Client: The target is a DUF3906 family protein from Cohnella, possibly just one domain of it: MFLYKLEVALEDKTVFMIVMGDSDEEVMNEAESHLSKYFVVPPKVREIVLVEKKRANKGAAYVLDRD

The starting binder is a nanobody: DVQLVESGGGLVQAGGSLRLSCAASGFTFIGYRDYWGRQAPGKGREWVSGIGYNGDGPAYASSVKGRFTISRDNAKNTLYLQMNNLKPEDTALYYCVKTTRPDDDGSPLTRYRFYWGQGTQVTVSS

Predicted complex (target, then binder):
Amino acid sequence: MFLYKLEVALEDKTVFMIVMGDSDEEVMNEAESHLSKYFVVPPKVREIVLVEKKRANKGAAYVLDRD
Amino acid sequence: DVQLVESGGGLVQAGGSLRLSCAASGFTFIGYRDYWGRQAPGKGREWVSGIGYNGDGPAYASSVKGRFTISRDNAKNTLYLQMNNLKPEDTALYYCVKTTRPDDDGSPLTRYRFYWGQGTQVTVSS
């Protein structure tokens, strides 16, 4: 079980997605589904990058610096 | 530059058939997880059918299963959708999406790029 940080490039902006999964392929395949549940109008995706992953142990975290 | 060009749309009577094509040009890559979607007037986008790089799948939305057949020709870098027994509710702009394979040319990052076609109109009259 891993905690993934994905960078998702949309037409007009970039978002980060934090997702748990057992494999790279699993989380990459599910990424569009997560976006569809979040946005009222599902955006067109240009690119998804797996930026980081780490074991999903208690206390695992990513810091997202919005600047 | 990569371009995806859909073709094969048009006006057809209910019960008819059309075959859609999605050709890639500009550079050669074989799509990893390619699919067809559609958007009816005033509606959101709906996933219709997908197929994997090695012909894995194919998979279909329940509304088209048994009537539509997806296929690919990797030598021509072309994705197809055979649509049979068409119904008025199939009326939509049909578009293809091709994705790149993960890059392992020394990059530490897994990357999926998405290329979207402009779509081809399918109109089914009753």

Where does it sit?

Consultant: Along target strand R46 to V51, the preceding loop from P42 to V45, and a helical face bearing D24, E25, M28, N29 and E32. The binder's CDR3 pairs with that strand through backbone hydrogen bonds. Numbering is sequential along each chain, with no antibody scheme. All structures and binding changes here are computed rather than measured.

Client: Binder Y32 grazes target E25, while F114 lies against target V45, R46 and I48. Does Y32K with F114L compromise recognition?

Consultant: Yes, predicted recognition suffers. No reliable pose emerges. Leucine may cover the strand less fully than a ring, though either mutation could be responsible.

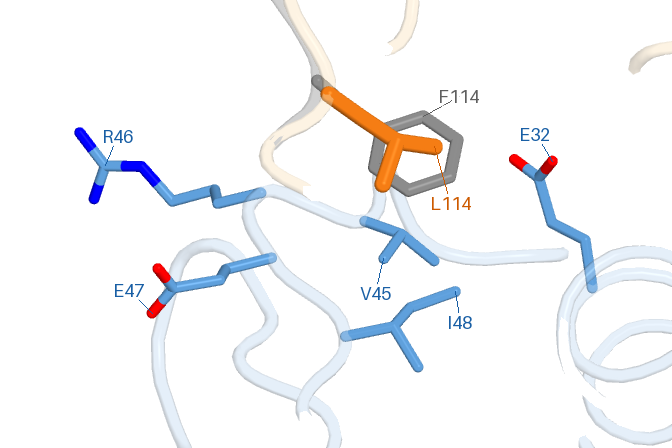
F114L near target V45, R46 and I48, with the old side chain gray, the new orange and target residues blue. Dashes in these pictures mark polar contacts in a single prediction; the description keeps to bonds found in a majority of the models.

Client: Binder R111 forms a salt bridge with target E47 and touches V49; Y112 rests on target M28. Which way does R111K with Y112K shift affinity?

Consultant: Sharply downward, in the prediction. The new contacts are uncertain, but lysine plausibly makes a poor substitute for a ring against nonpolar methionine.

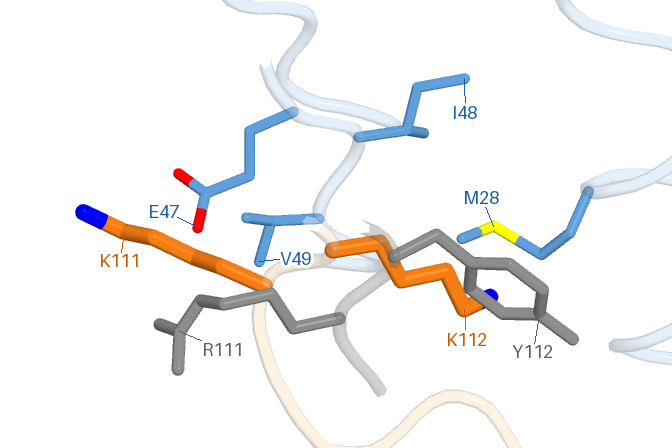
R111K and Y112K overlaid on the earlier pose, near target M28 and E47.

Client: At those same contacts, does R111N with Y112W bind better?

Consultant: No, it is predicted to bind far worse, with no dependable pose. Asparagine lacks the charge to pair with target E47, and tryptophan may be too bulky.

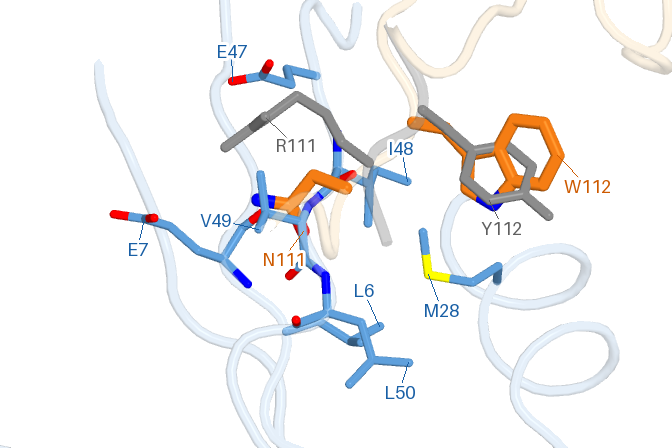
R111N and Y112W overlaid on the earlier pose, near target M28, E47 and L50.

Client: Binder R113 also pairs with target E47. Combining R113G with Y32F, Y112H and F114H, at the rings touching helix and strand, would impair recognition. True?

Consultant: True, as modelled. Placement is unresolved, but glycine removes a charge and may loosen the strand, while histidines offer less nonpolar surface.

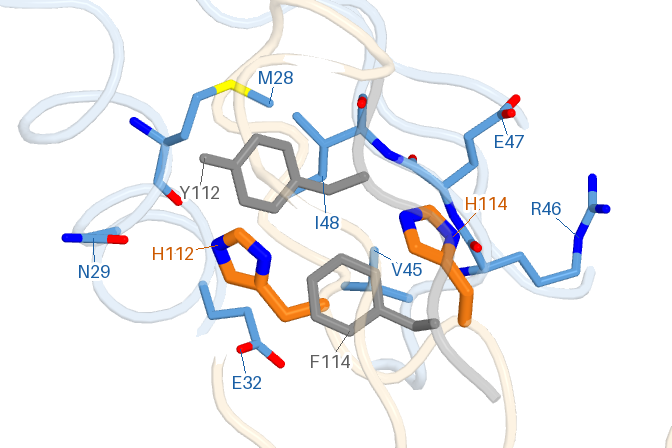
Y112H and F114H overlaid on the earlier pose, near target M28, V45 and I48.

Client: Binder Y35 hydrogen bonds to target E32, and F114 lies on the target strand. Does the Y35F, F114Y variant gain or lose affinity?

Consultant: Neither; predicted affinity is about the same. F35 only brushes target E32, while Y114 keeps the old ring's packing and backbone bond to target R46, which may be enough. Neither mutation is kept.

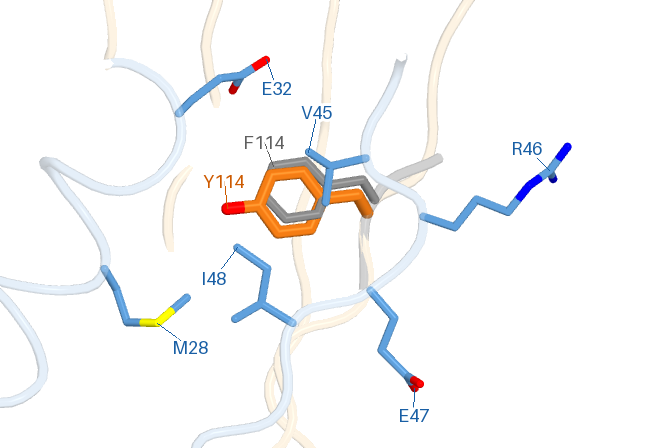
F114Y beside target E32, V45, R46 and I48.

Client: Binder R33 hydrogen bonds to target N29. Does R33P, with R111L, R113K and F114Y along the strand, compromise recognition?

Consultant: Yes, severely, according to the model, which settles on no clear pose. Proline cannot make that side-chain bond and leucine cannot pair with target E47, so both may contribute.

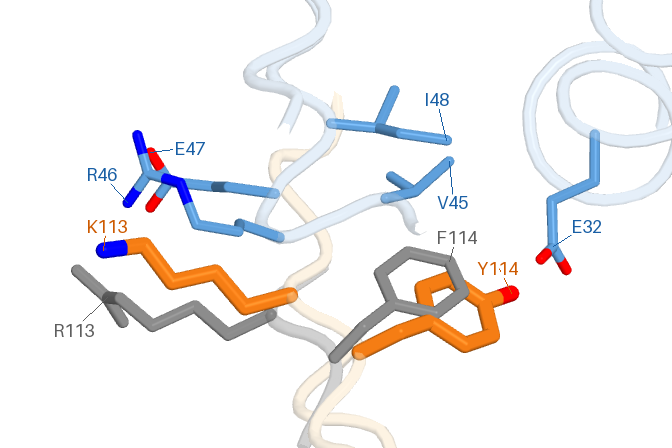
R113K and F114Y overlaid on the earlier pose, near target E32 and E47.

Client: Binder L109 touches target V49 and V51. Where does affinity go with L109M plus R33F, R111S and F114D at the helix and strand contacts?

Consultant: Likely far downward. The geometry is uncertain, but losing two positive charges and adding a negative one probably suits this acidic site badly.

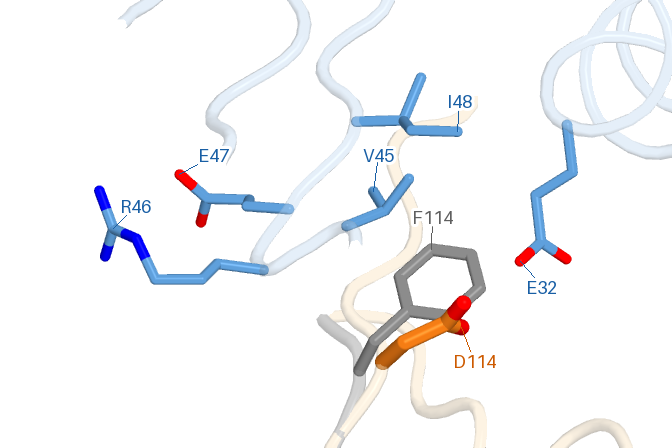
F114D overlaid on the earlier pose, near target E32, V45 and I48.

Client: Binder G31, D103 and D105 have no lasting target contact. Is binding better with G31D, D103Y and D105S, plus L109Y at the target valines?

Consultant: No, predicted binding is about the same. Y109 covers both valines, suggesting room for a ring. Binder framework R45 gains packing against target E32 and P42, and binder Y95 hydrogen bonds to E32, without evident benefit.

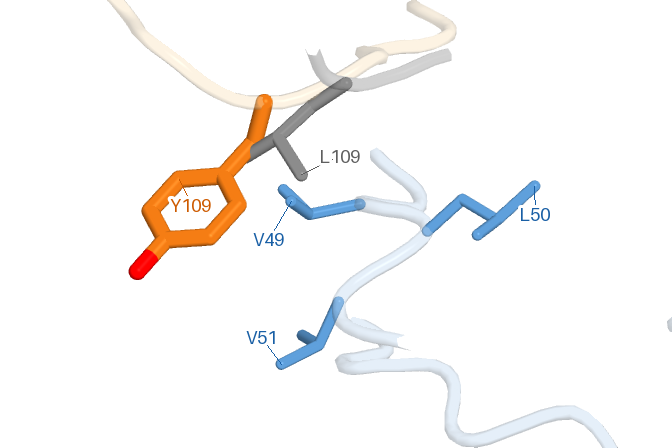
L109Y beside target V49, L50 and V51.

Client: Y35L, Y112W, R113Q and F114Y alter residues touching target E32, M28, E47 and I48, respectively. They would impair recognition. True?

Consultant: True, weaker recognition is expected. With no trustworthy pose, I can only suspect the lost hydroxyl, the lost charge or tryptophan's bulk.

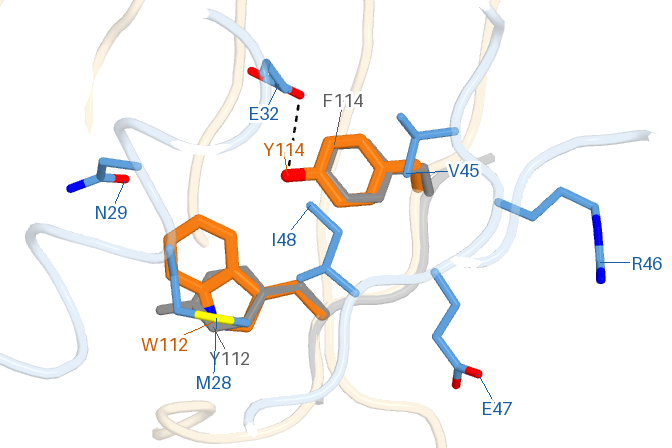
Y112W and F114Y near target M28, E32 and I48.

Client: Binder T110 touches target L50 and bonds to its backbone. Does T110S, with R111M, Y112W and R113L facing target E47 and M28, gain or lose affinity?

Consultant: It loses a great deal of predicted affinity. Its contacts are unresolved, but removing both of E47's charged partners is a plausible cause.

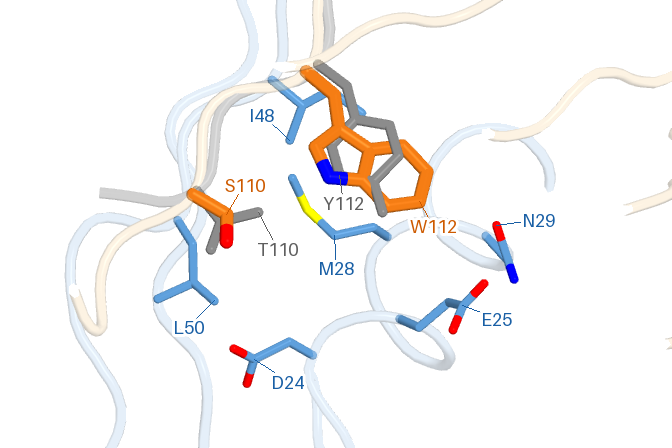
T110S and Y112W near target D24, M28 and L50.

Client: Does R33P with R111H, replacing the arginines at target N29 and E47, compromise recognition?

Consultant: Yes, predicted recognition falls steeply, and no convincing pose remains. Histidine, mostly neutral, probably replaces the salt bridge poorly, and proline may distort CDR1.

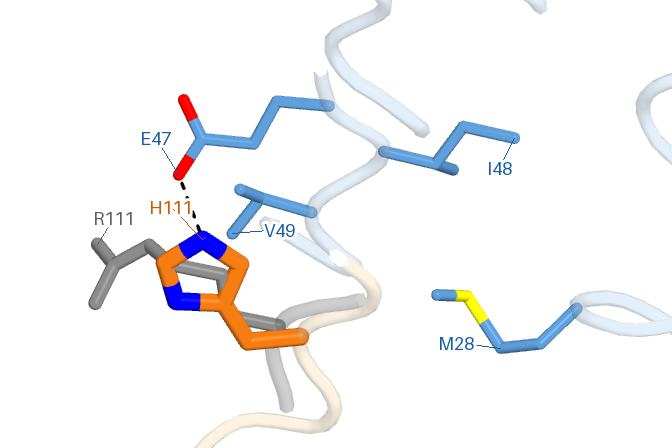
R111H beside target E47, I48 and V49.

Client: Y112W and F114E change the rings on target M28 and on V45 and I48. Which way does affinity move?

Consultant: Far downward, the model suggests. Placement is uncertain, but glutamate would bring charge onto a nonpolar patch near acidic target E32. Tryptophan may add to the problem.

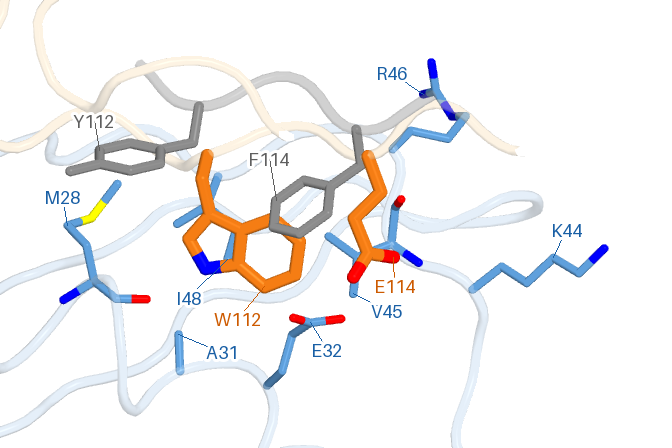
Y112W and F114E overlaid on the earlier pose, near target M28, E32 and I48.

Client: Is binding better with Y32K and R111V, changing the light touch on target E25 and a salt bridge to E47?

Consultant: No, it is predicted to be worse, without a reliable pose. Losing the bridge may explain it. The starting nanobody remains the best design so far.

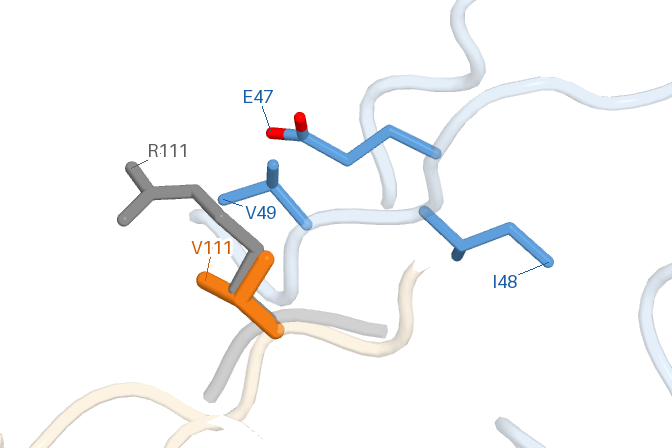
R111V beside target E47, I48 and V49.

Client: Binder T99 makes no persistent target contact, and F114 covers target V45, R46 and I48. T99V with F114Y would impair recognition. True?

Consultant: Not true; predicted recognition improves greatly, making this the best design so far. Y114 keeps the strand contacts and adds a hydrogen bond to target E32. Binder R33 gains a salt bridge to E32, and binder Y112 reaches target L50.

Tyrosine seems suited to a nonpolar patch with an acid at its edge. Yet F114Y alongside Y35F gives neither that bond nor a gain, so context appears to matter. V99 might help shape the loop, but neither mutation can take sole credit. Both carry forward.

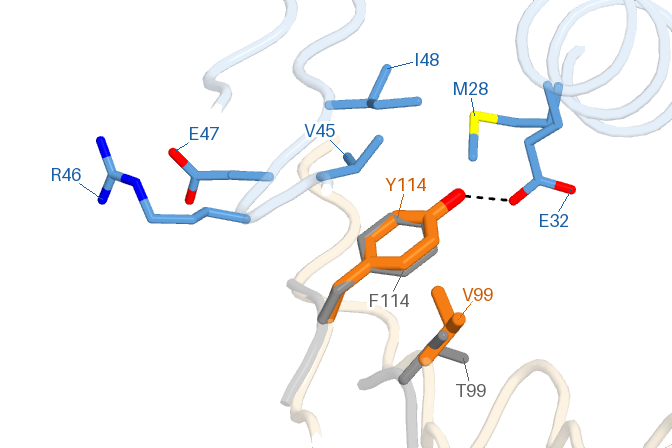
T99V and F114Y, with target E32, V45, R46 and I48.

Client: On that design, Y35H, L109F, Y112K and R113H change contacts with target E32, the strand valines, M28 and L50, and E47. Is affinity gained or lost?

Consultant: Lost, in the prediction. The binder adopts a different pose: H35 meets target E25 and N29, K112 pairs with target E30, and F109 and H113 have no stable contact. The new polar contacts apparently cannot replace the grip on the strand.

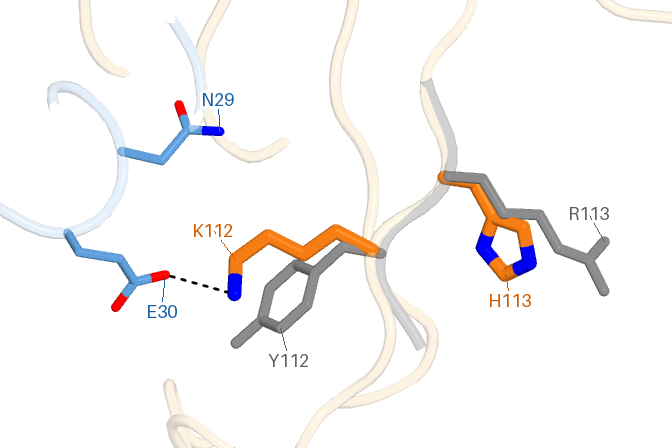
Y112K and R113H, with the old binder overlaid on the new pose and target N29 and E30 shown.

Client: Binder P102 and D103 lack steady contacts, L109 touches the target valines, and Y112 touches target M28 and L50. Do P102S, D103Y, L109Y and Y112F compromise recognition?

Consultant: No, predicted recognition improves, and all four join the best design so far. F112 retains that packing and the backbone bond to target I48, suggesting the hydroxyl is dispensable between these nonpolar neighbors. Y109 touches only target V51, and binder Y35 loses its bond to target E32. The contacts don't explain the gain, and no mutation is isolated.

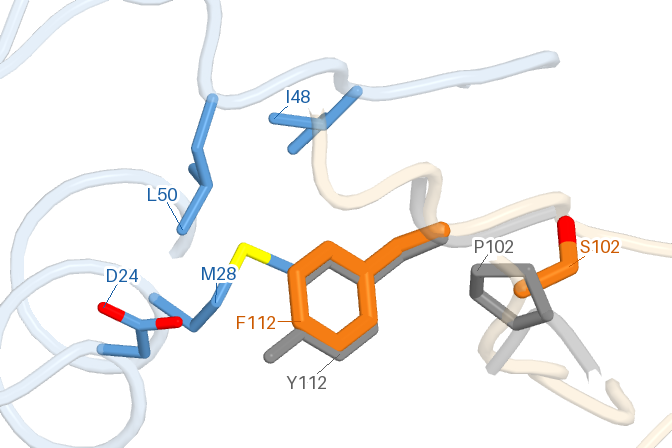
Y112F and P102S, with target D24, M28, I48 and L50.

Client: Binder Y109 and T110 now rest on target V51 and L50, with R111 and R113 bridging to E47. Which way do Y109W, T110I, R111K and R113I shift affinity?

Consultant: Steeply downward, as modelled. W109 adds a bond to target V51's backbone, I110 reaches target D24, and K111 keeps its bridge, but I113 only skims target R46 and E47. Losing that second bridge may outweigh the additions.

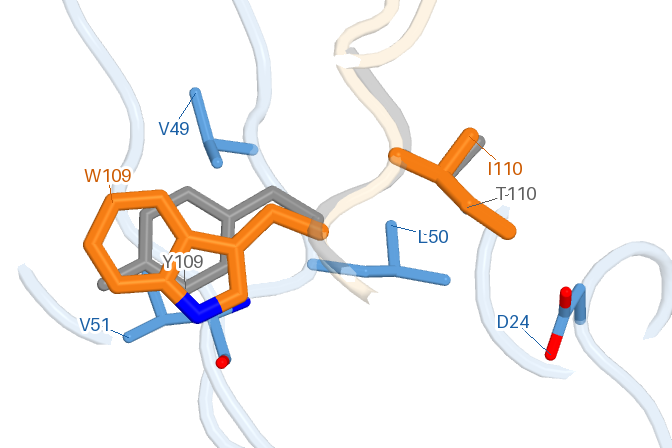
Y109W and T110I near target D24, L50 and V51.

Client: Is binding better with R111K and R113L at target E47, plus F112Y and Y114F, restoring the original rings beside target M28 and E32?

Consultant: No, predicted binding is worse. Both rings still pack, but neither K111 nor L113 bridges to target E47. Target E32 loses its hydrogen bond from position 114 and its bridge from binder R33, and binder T110 loses its packing on target L50. Nonpolar contact alone seems insufficient here.

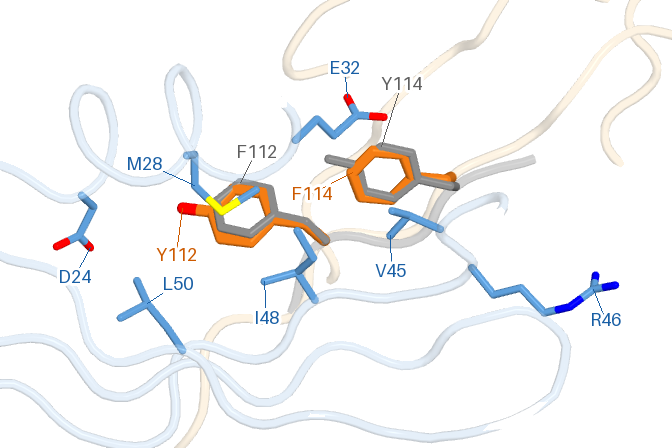
F112Y and Y114F near target M28, E32 and I48.

Client: Binder G31 and G57 make no lasting target contact. Does G31D with G57N gain or lose affinity against the best design so far?

Consultant: Neither; computed affinity is roughly conserved. The new side chains also make no sustained contact, which probably explains it, and they are not kept.

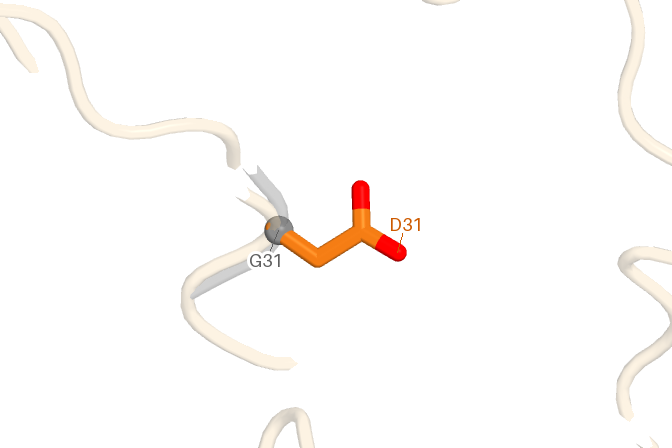
G31D, with no target residue close enough to draw.

Client: Which design is best overall?

Consultant: The one carrying T99V, P102S, D103Y, L109Y, Y112F and F114Y: DVQLVESGGGLVQAGGSLRLSCAASGFTFIGYRDYWGRQAPGKGREWVSGIGYNGDGPAYASSVKGRFTISRDNAKNTLYLQMNNLKPEDTALYYCVKVTRSYDDGSPYTRFRYYWGQGTQVTVSS

It is predicted to bind far better than the start, with moderate confidence in its interface.

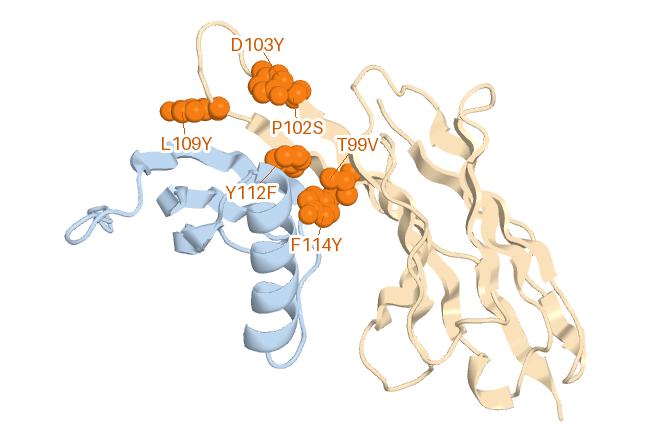
The final complex, with the target pale blue, the binder pale orange and side chains differing from the start as orange spheres.

Client: What does this target want from a binder?

Consultant: The predictions favor a CDR3 paired along the target strand, with binder positions 110, 112 and 114 bonding to the backbones of target L50, I48 and R46. They favor phenylalanine at 112 against target M28 and L50, and tyrosine at 114, covering target V45 and I48 while reaching E32. Position 109 accepts leucine or tyrosine against target V51.

Around those rings, they favor positive charge: binder R111 and R113 at target E47, and binder R33 at target E25 and E32. Binder Y32 also bonds to target E25, while framework R45 and W116 hold the target loop.

Every variant replacing binder R33, R111 or R113 has weaker predicted binding, as does every one with tryptophan, lysine or histidine at 112, or an acid, leucine or histidine at 114. Those mutations always come with others, so individual blame is uncertain, but the predictions favor avoiding them.